User: The target is the formate hydrogenlyase regulatory protein HycA from Pluralibacter gergoviae.

Target sequence: MTEILPLEKKAALIHDCKNKMDKLWNVYTMDLLKSITATERLYHHQIVPHQRGHLMINFFGKIGLDITRSESFGKIRLDYRLTSEAFSDIAIAPAHIDSEGMLDASVPLACREDVFSHYLKKIEPIYDRMLMLSLGDARA

Starting minibinder: SSGLTLEEAKEMIALFKLNNRHHKAFMLKMARAEGASEEELQAIAAKAQEVRDHIDRWAEDLLAEYQ

In silico complex, binder last:
């Protein structure tokens, strides 16, 4: 199949794939932006724009999370990195968005509620740590 | 390129600004309920202003793509 296409046609198809993946990132961003804005009072999380390919989320005005996209053609990898040194040992497994718009093969980006549930599962260890520190302060 | 239409970019900017306003209001309300000093309230407001300034700069850069 691909051997019969002229090179300029191959380049156009690659470009279309890149644009598609950029659009899927934008859908993910809008899903989280809308859900986080609607639930800030419940979870004490704030989303802030950052450089391209990054989403910054702050918890309780103190703890920062950077969600970073990186891509190989036809797939986006999401990495979760805590920006506070005291939380930097928390390992959160990466996620993936495929070219069909599925997050981790099972969550459609079209379903904002399911995307938000996926996010809540990813951030739960951060809340476990904050809770642990709140209950077991330095005097314990 | 962001890959956003101008309308989508404007909506995203508006939502980031709304999120910051809600966060500021919430943090001030909680701090007042806990008896925060005037200095603590001013620190919360100052941090919210810093985020607002960041959103404004980011929004200016984003909108420049549609010129």
């Amino acid at each position: 199949m691909t051997e019969i296409l002229p090179l300029e046609k191959k380049a156009a198809l690659i470009h279309d794939c890149k644009n598609k993946m950029d659009k899927l990132w934008n859908v993910y961003t809008m899903d989280l932006l809308k859900s986080i804005t609607a639930t800030e009072r419940l979870y004490h999380h704030q989303i802030v724009p950052h450089q391209r390919g990054h989403l910054m989320i702050n918890f309780f005005g103190k703890i920062g999370l950077d969600i970073t996209r990186s891509e190989s053609f036809g797939k986006i990898r999401l990495d979760y990195r805590l920006t506070s040194e005291a939380f930097s040992d928390i390992a959160i497994a990466p996620a993936h968005i495929d070219s069909e718009g599925m997050l981790d093969a099972s969550v459609p980006l079209a379903c904002r509620e399911d995307v938000f549930s996926h996010y809540l599962k990813k951030i739960e260890p951060i809340y476990d740590r904050m809770l642990m520190l709140s209950l077991g302060d330095a005097r314990a | 390129s962001s890959g956003l239409t101008l309308e989508e970019a404007k909506e995203m900017i508006a939502l980031f600004k709304l999120n910051n306003r809600h966060h500021k209001a919430f943090m001030l309300k909680m701090a007042r309920a806990e008896g925060a000093s005037e200095e603590e309230l001013q620190a919360i407001a100052a941090k919210a202003q810093e985020v607002r300034d960041h959103i404004d700069r980011w929004a200016e850069d984003l909108l420049a793509e549609y010129q």

Every structure and binding effect discussed here is a computed prediction rather than a measurement.

Would the binder bind better or worse after H22->K in its first helix?

Expert: Better, by prediction. H22 only grazes target T37 and E40, whereas lysine hydrogen-bonds to the T37 backbone, probably helped by its long, flexible side chain. Although binder H23 loses a backbone hydrogen bond to target E40, this candidate becomes the reference, the design on which new swaps are made and judged.

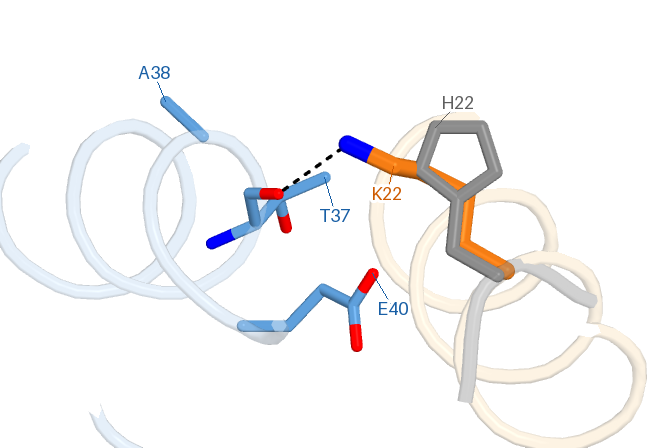
H22->K beside target T37, A38 and E40, with the old side chain gray, the new one orange and target residues blue. Throughout, dashed lines are the polar contacts of just the one model drawn; the text goes by what most predictions agree on, which may be fewer bonds.

User: Does the variant with E8->R and L18->A enhance binding to the target?

Expert: No, it greatly reduces predicted binding. In the first helix, E8 brushes target M30 and L18 rests against target T37, and neither replacement keeps a lasting contact. Binder N19 also loses its hydrogen bond to the target I47 backbone. Lost packing may matter, but the swaps cannot be judged separately.

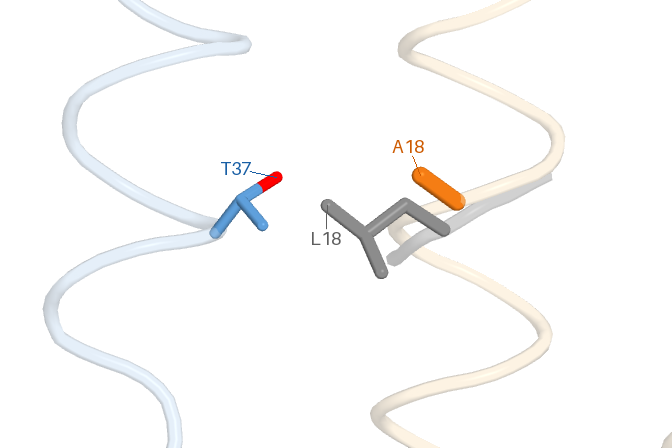
L18->A beside target T37.

User: Predict the direction in which F16->L shifts affinity.

Expert: Downward; affinity is expected to drop. From the first helix, F16 nestles among target L33, I47, V48 and P49. Leucine reaches only L33, and the binder shifts position. It seems too small to fill this hydrophobic patch, so F16 stays.

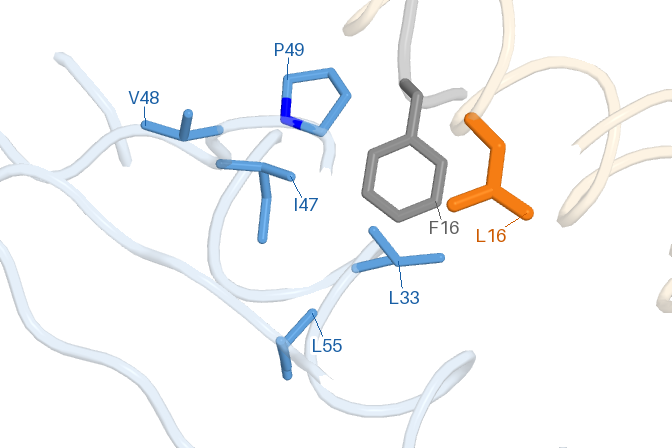
F16->L among target L33, I47, V48, P49 and L55.

User: How's binding affected by N20->H?

Expert: Very negatively, in the model. N20, in the first helix, hydrogen-bonds to target Q46, while histidine finds no stable partner. The bulkier ring probably cannot reproduce the small amide's bonding geometry.

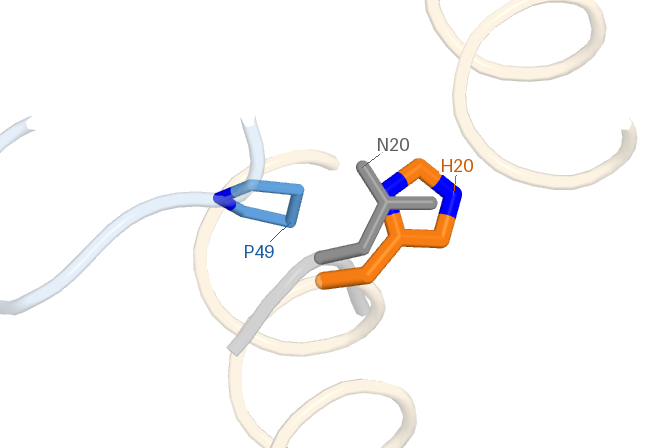
N20->H near target P49, with the old binder overlaid on the new pose.

User: If E11->I and N19->Y were made, would binding suffer?

Expert: Yes, predicted binding would suffer severely. Binder E11 lies against target M30 and forms a salt bridge with K34, while binder N19 hydrogen-bonds to target T37 and the I47 backbone. Isoleucine removes the charge and tyrosine may be too bulky, but this candidate cannot be placed reliably on the target, so its contacts are unknown.

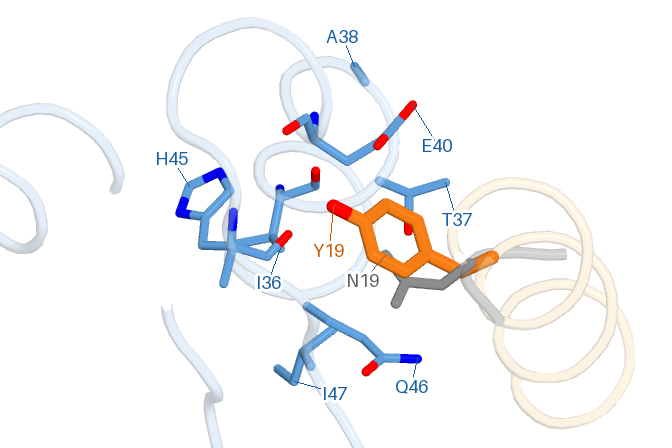
N19->Y overlaid on the earlier design's pose, near target T37, Q46 and I47.

User: Would the binder bind better or worse after L15->D with F16->L?

Expert: Much worse, the prediction suggests, and no dependable bound arrangement emerges. Binder L15 normally lies against target M30, L33 and K34. Since F16->L is already unfavorable alone, putting a charge against that largely nonpolar surface plausibly compounds the damage.

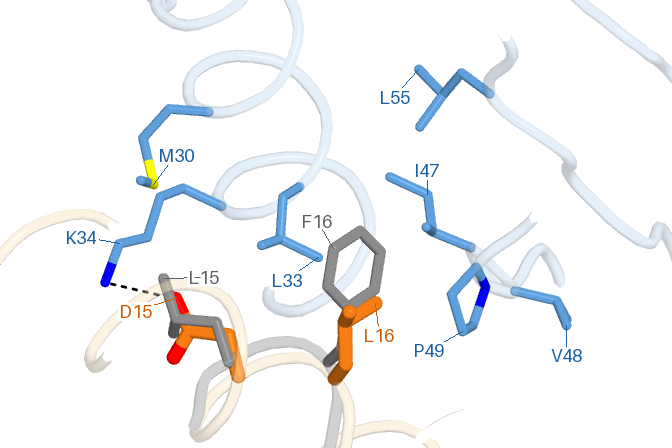
L15->D and F16->L near target M30, L33, K34, I47, V48 and P49.

User: Does the variant with F26->H and E50->A enhance binding?

Expert: Yes, it enhances predicted binding. Late in the first helix, histidine keeps the contacts of F26 with target R41 and H44, reaches E40 and adds a hydrogen bond to H44. Binder position 50, in the second helix, has no persistent contact either way. A polar ring suiting polar neighbors is a reasonable explanation, though neither swap is tested alone. Both enter the reference.

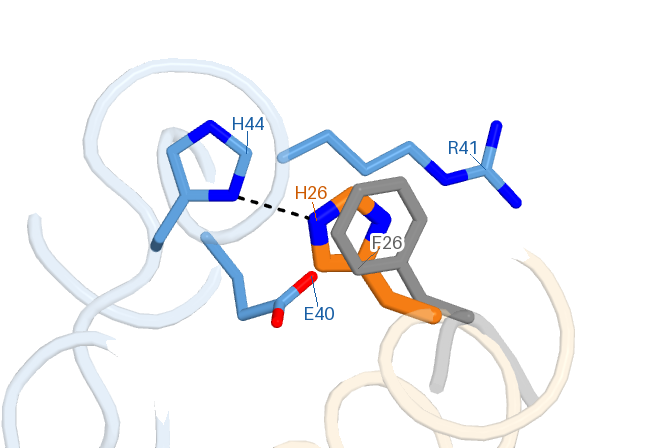
F26->H beside target E40, R41 and H44.

User: Predict which way H23->F shifts affinity.

Expert: Upward; modelled affinity rises. H23, in the first helix, hydrogen-bonds to target E40 and touches Q46. Phenylalanine gives up that bond and settles against target H44, H45, Q46 and G61, while binder K22 gains a salt bridge with E40. The broader packing and new charge pair probably outweigh the loss, and F23 joins the reference.

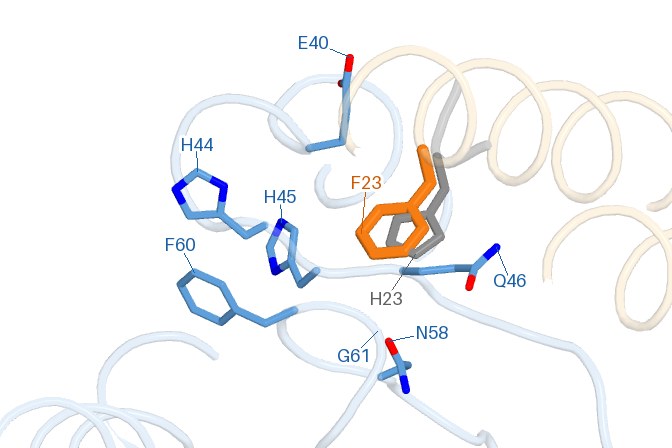
H23->F among target E40, H44, H45, Q46 and G61.

User: How's binding affected by F16->Y?

Expert: It isn't, really, as far as the prediction goes. Tyrosine covers the same target residues, L33, I47, V48 and P49. Its hydroxyl appears tolerated without adding anything, so the reference keeps F16.

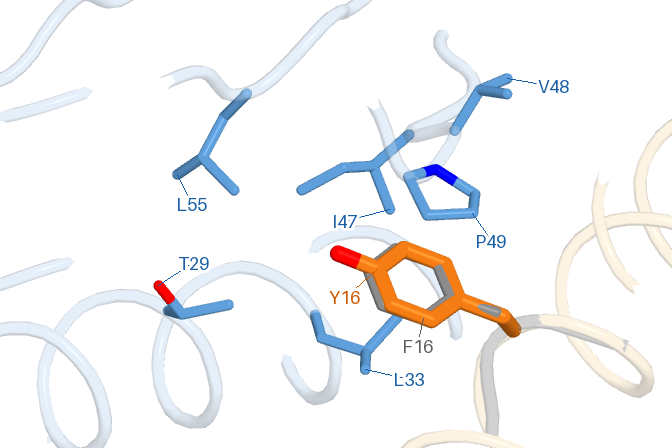
F16->Y among target L33, I47, V48 and P49.

User: If F16->R were made, would binding suffer?

Expert: Yes, it is predicted to suffer badly. Arginine leaves the hydrophobic patch to lie against target H50 and hydrogen-bond to its backbone. The binder moves, and its L18 and N19 lose their packing against target T37. The new polar bond seems a poor trade for a well-seated ring.

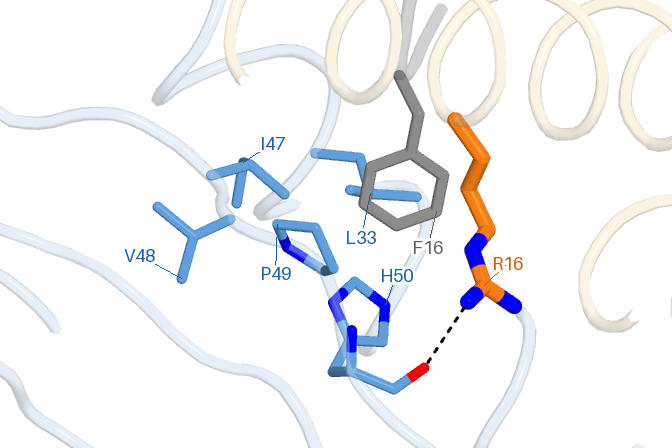
F16->R near target L33, I47, V48, P49 and H50.

User: Would the binder bind better or worse after F16->W?

Expert: Worse, according to the model. Tryptophan retains the partners of F16 and also reaches target T29 and L55, so the contacts alone don't explain the drop. The larger ring may simply fit less comfortably.

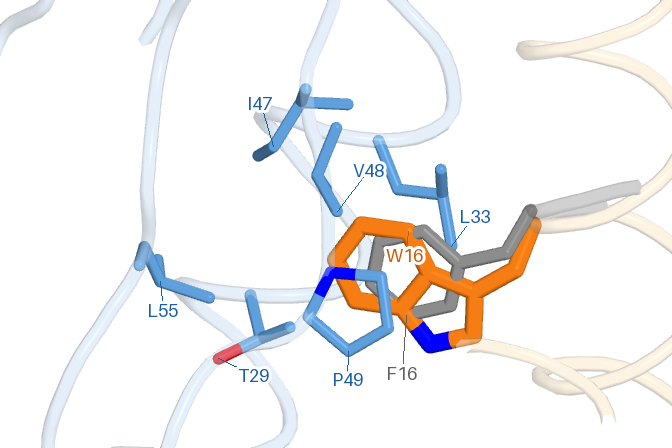
F16->W among target T29, L33, I47, V48, P49 and L55.

User: Does the H54->L variant enhance binding?

Expert: No, predicted binding is essentially unaltered. H54, in the second helix, hydrogen-bonds to the backbone of target P49, whereas leucine only skims V48, P49 and H50. That bond appears dispensable, but with nothing gained, the reference keeps H54.

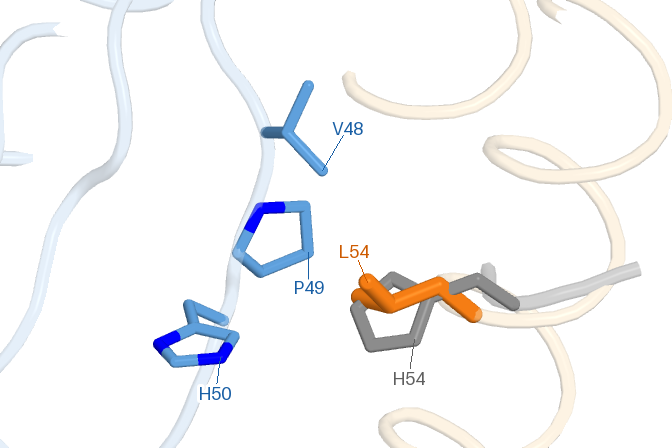
H54->L beside target V48, P49 and H50.

User: Predict the direction in which F23->Y shifts affinity.

Expert: Neither direction; affinity is expected to stay about level. Tyrosine still rests on target H45 and Q46, and exchanges packing against H44 and G61 for a hydrogen bond to the G61 backbone. These changes may roughly cancel, and F23 stays.

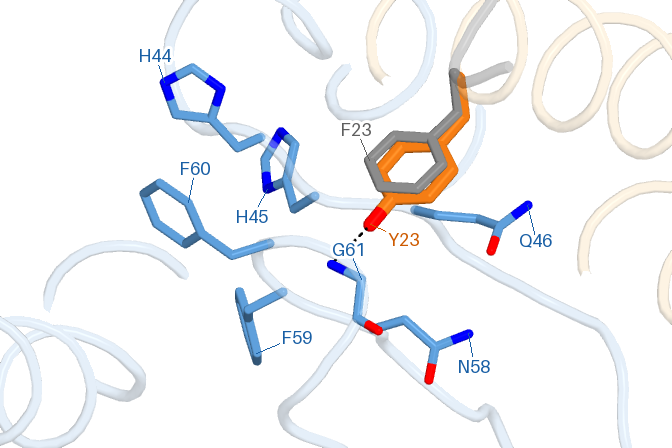
F23->Y among target H44, H45, Q46 and G61.

User: How's binding affected by L15->F with F16->D?

Expert: Very negatively, by prediction. The original pair spans target M30, L33, K34 and I47 through P49, but this candidate has no trustworthy placement from which to read new contacts. Aspartate facing the hydrophobic patch is a likely culprit, though extra bulk at binder position 15 could contribute.

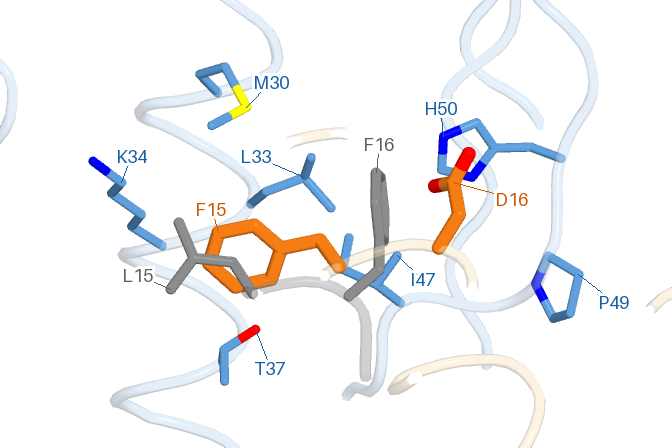
L15->F and F16->D near target M30, L33, K34, I47 and P49.

User: If F23->G and M27->F were made, would binding suffer?

Expert: Yes, computed binding would fall sharply. Glycine gives up the ring's packing and scarcely meets target E40 and Q46. A helical turn along, F27 keeps the contact of M27 with target F60 and adds Q46, but binder N20 loses its hydrogen bond to Q46. Glycine may leave a gap and loosen the helix, or F27 may disturb its neighbors; this pairing cannot distinguish them.

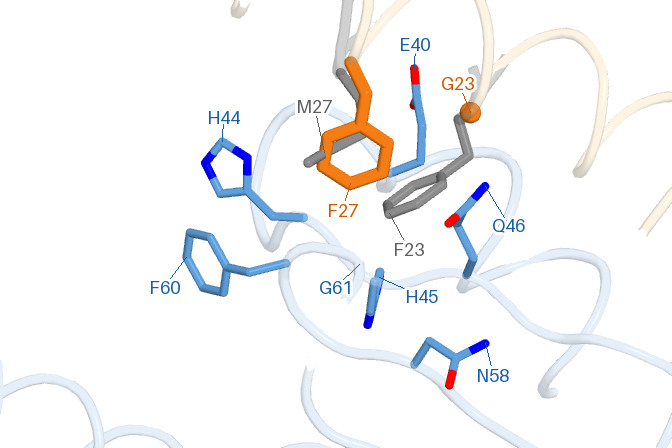
F23->G and M27->F near target E40, H44, Q46, F60 and G61.

User: Would the binder bind better or worse after F23->K?

Expert: Far worse, in the prediction. Lysine holds no lasting contact where the ring meets target H44, H45, Q46 and G61. The binder shifts, and its L15 slips off target M30 and K34. A flexible, charged chain seems unable to stand in for a flat ring here.

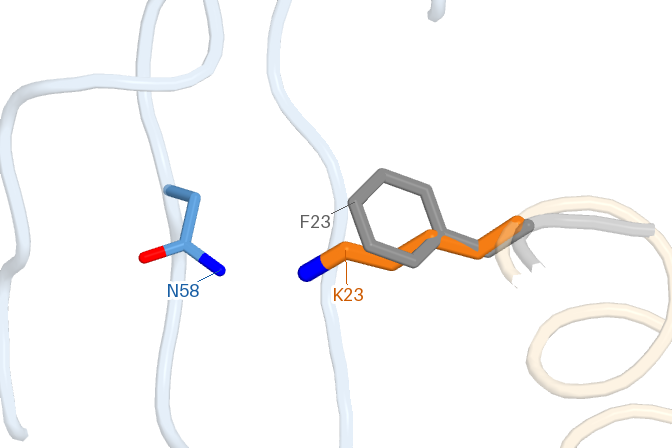
F23->K near target N58, with the old binder overlaid on the new pose.

User: Which design comes out best, and what does this target want from a binder?

Expert: The best carries H22->K, H23->F, F26->H and E50->A. It is predicted to bind far better than the starting design, with a confidently modelled interface.

Final sequence: SSGLTLEEAKEMIALFKLNNRKFKAHMLKMARAEGASEEELQAIAAKAQAVRDHIDRWAEDLLAEYQ

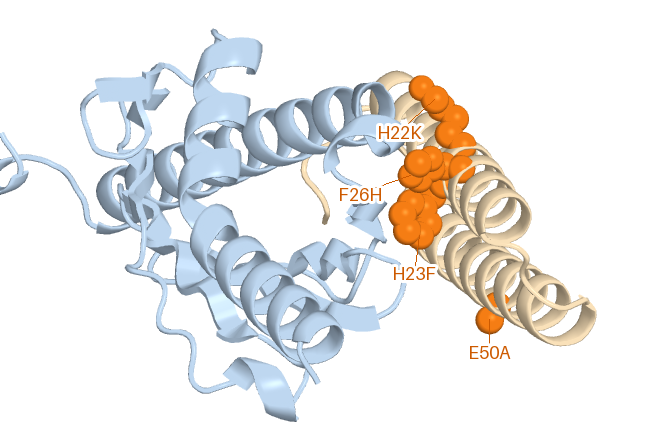
The whole final complex, with the target pale blue, the binder pale orange and side chains that differ from the start as orange spheres.

The predictions favor an interface carried mainly by the binder's first helix. Position 16 wants phenylalanine or tyrosine against target L33, I47, V48 and P49, with leucine beside it at 15. Position 23 wants one of the same two rings, lying by target H45, Q46 and G61.

Around those anchors, they favor well-matched polar groups: asparagine at 20 for target Q46, lysine at 22 for target T37 and E40, and probably histidine at 26 for target H44. Binder E11, L15, L18 and N19 look worth keeping, although their evidence, like that for H26, comes only from paired swaps. In the second helix, position 54 accepts either histidine or leucine.

They disfavor charged side chains at either aromatic anchor, leucine or tryptophan at 16, histidine at 20, and glycine at 23 combined with phenylalanine at 27. Overall, the predictions reward rings of the right size flanked by well-placed hydrogen bonds, rather than simply touching more of the target.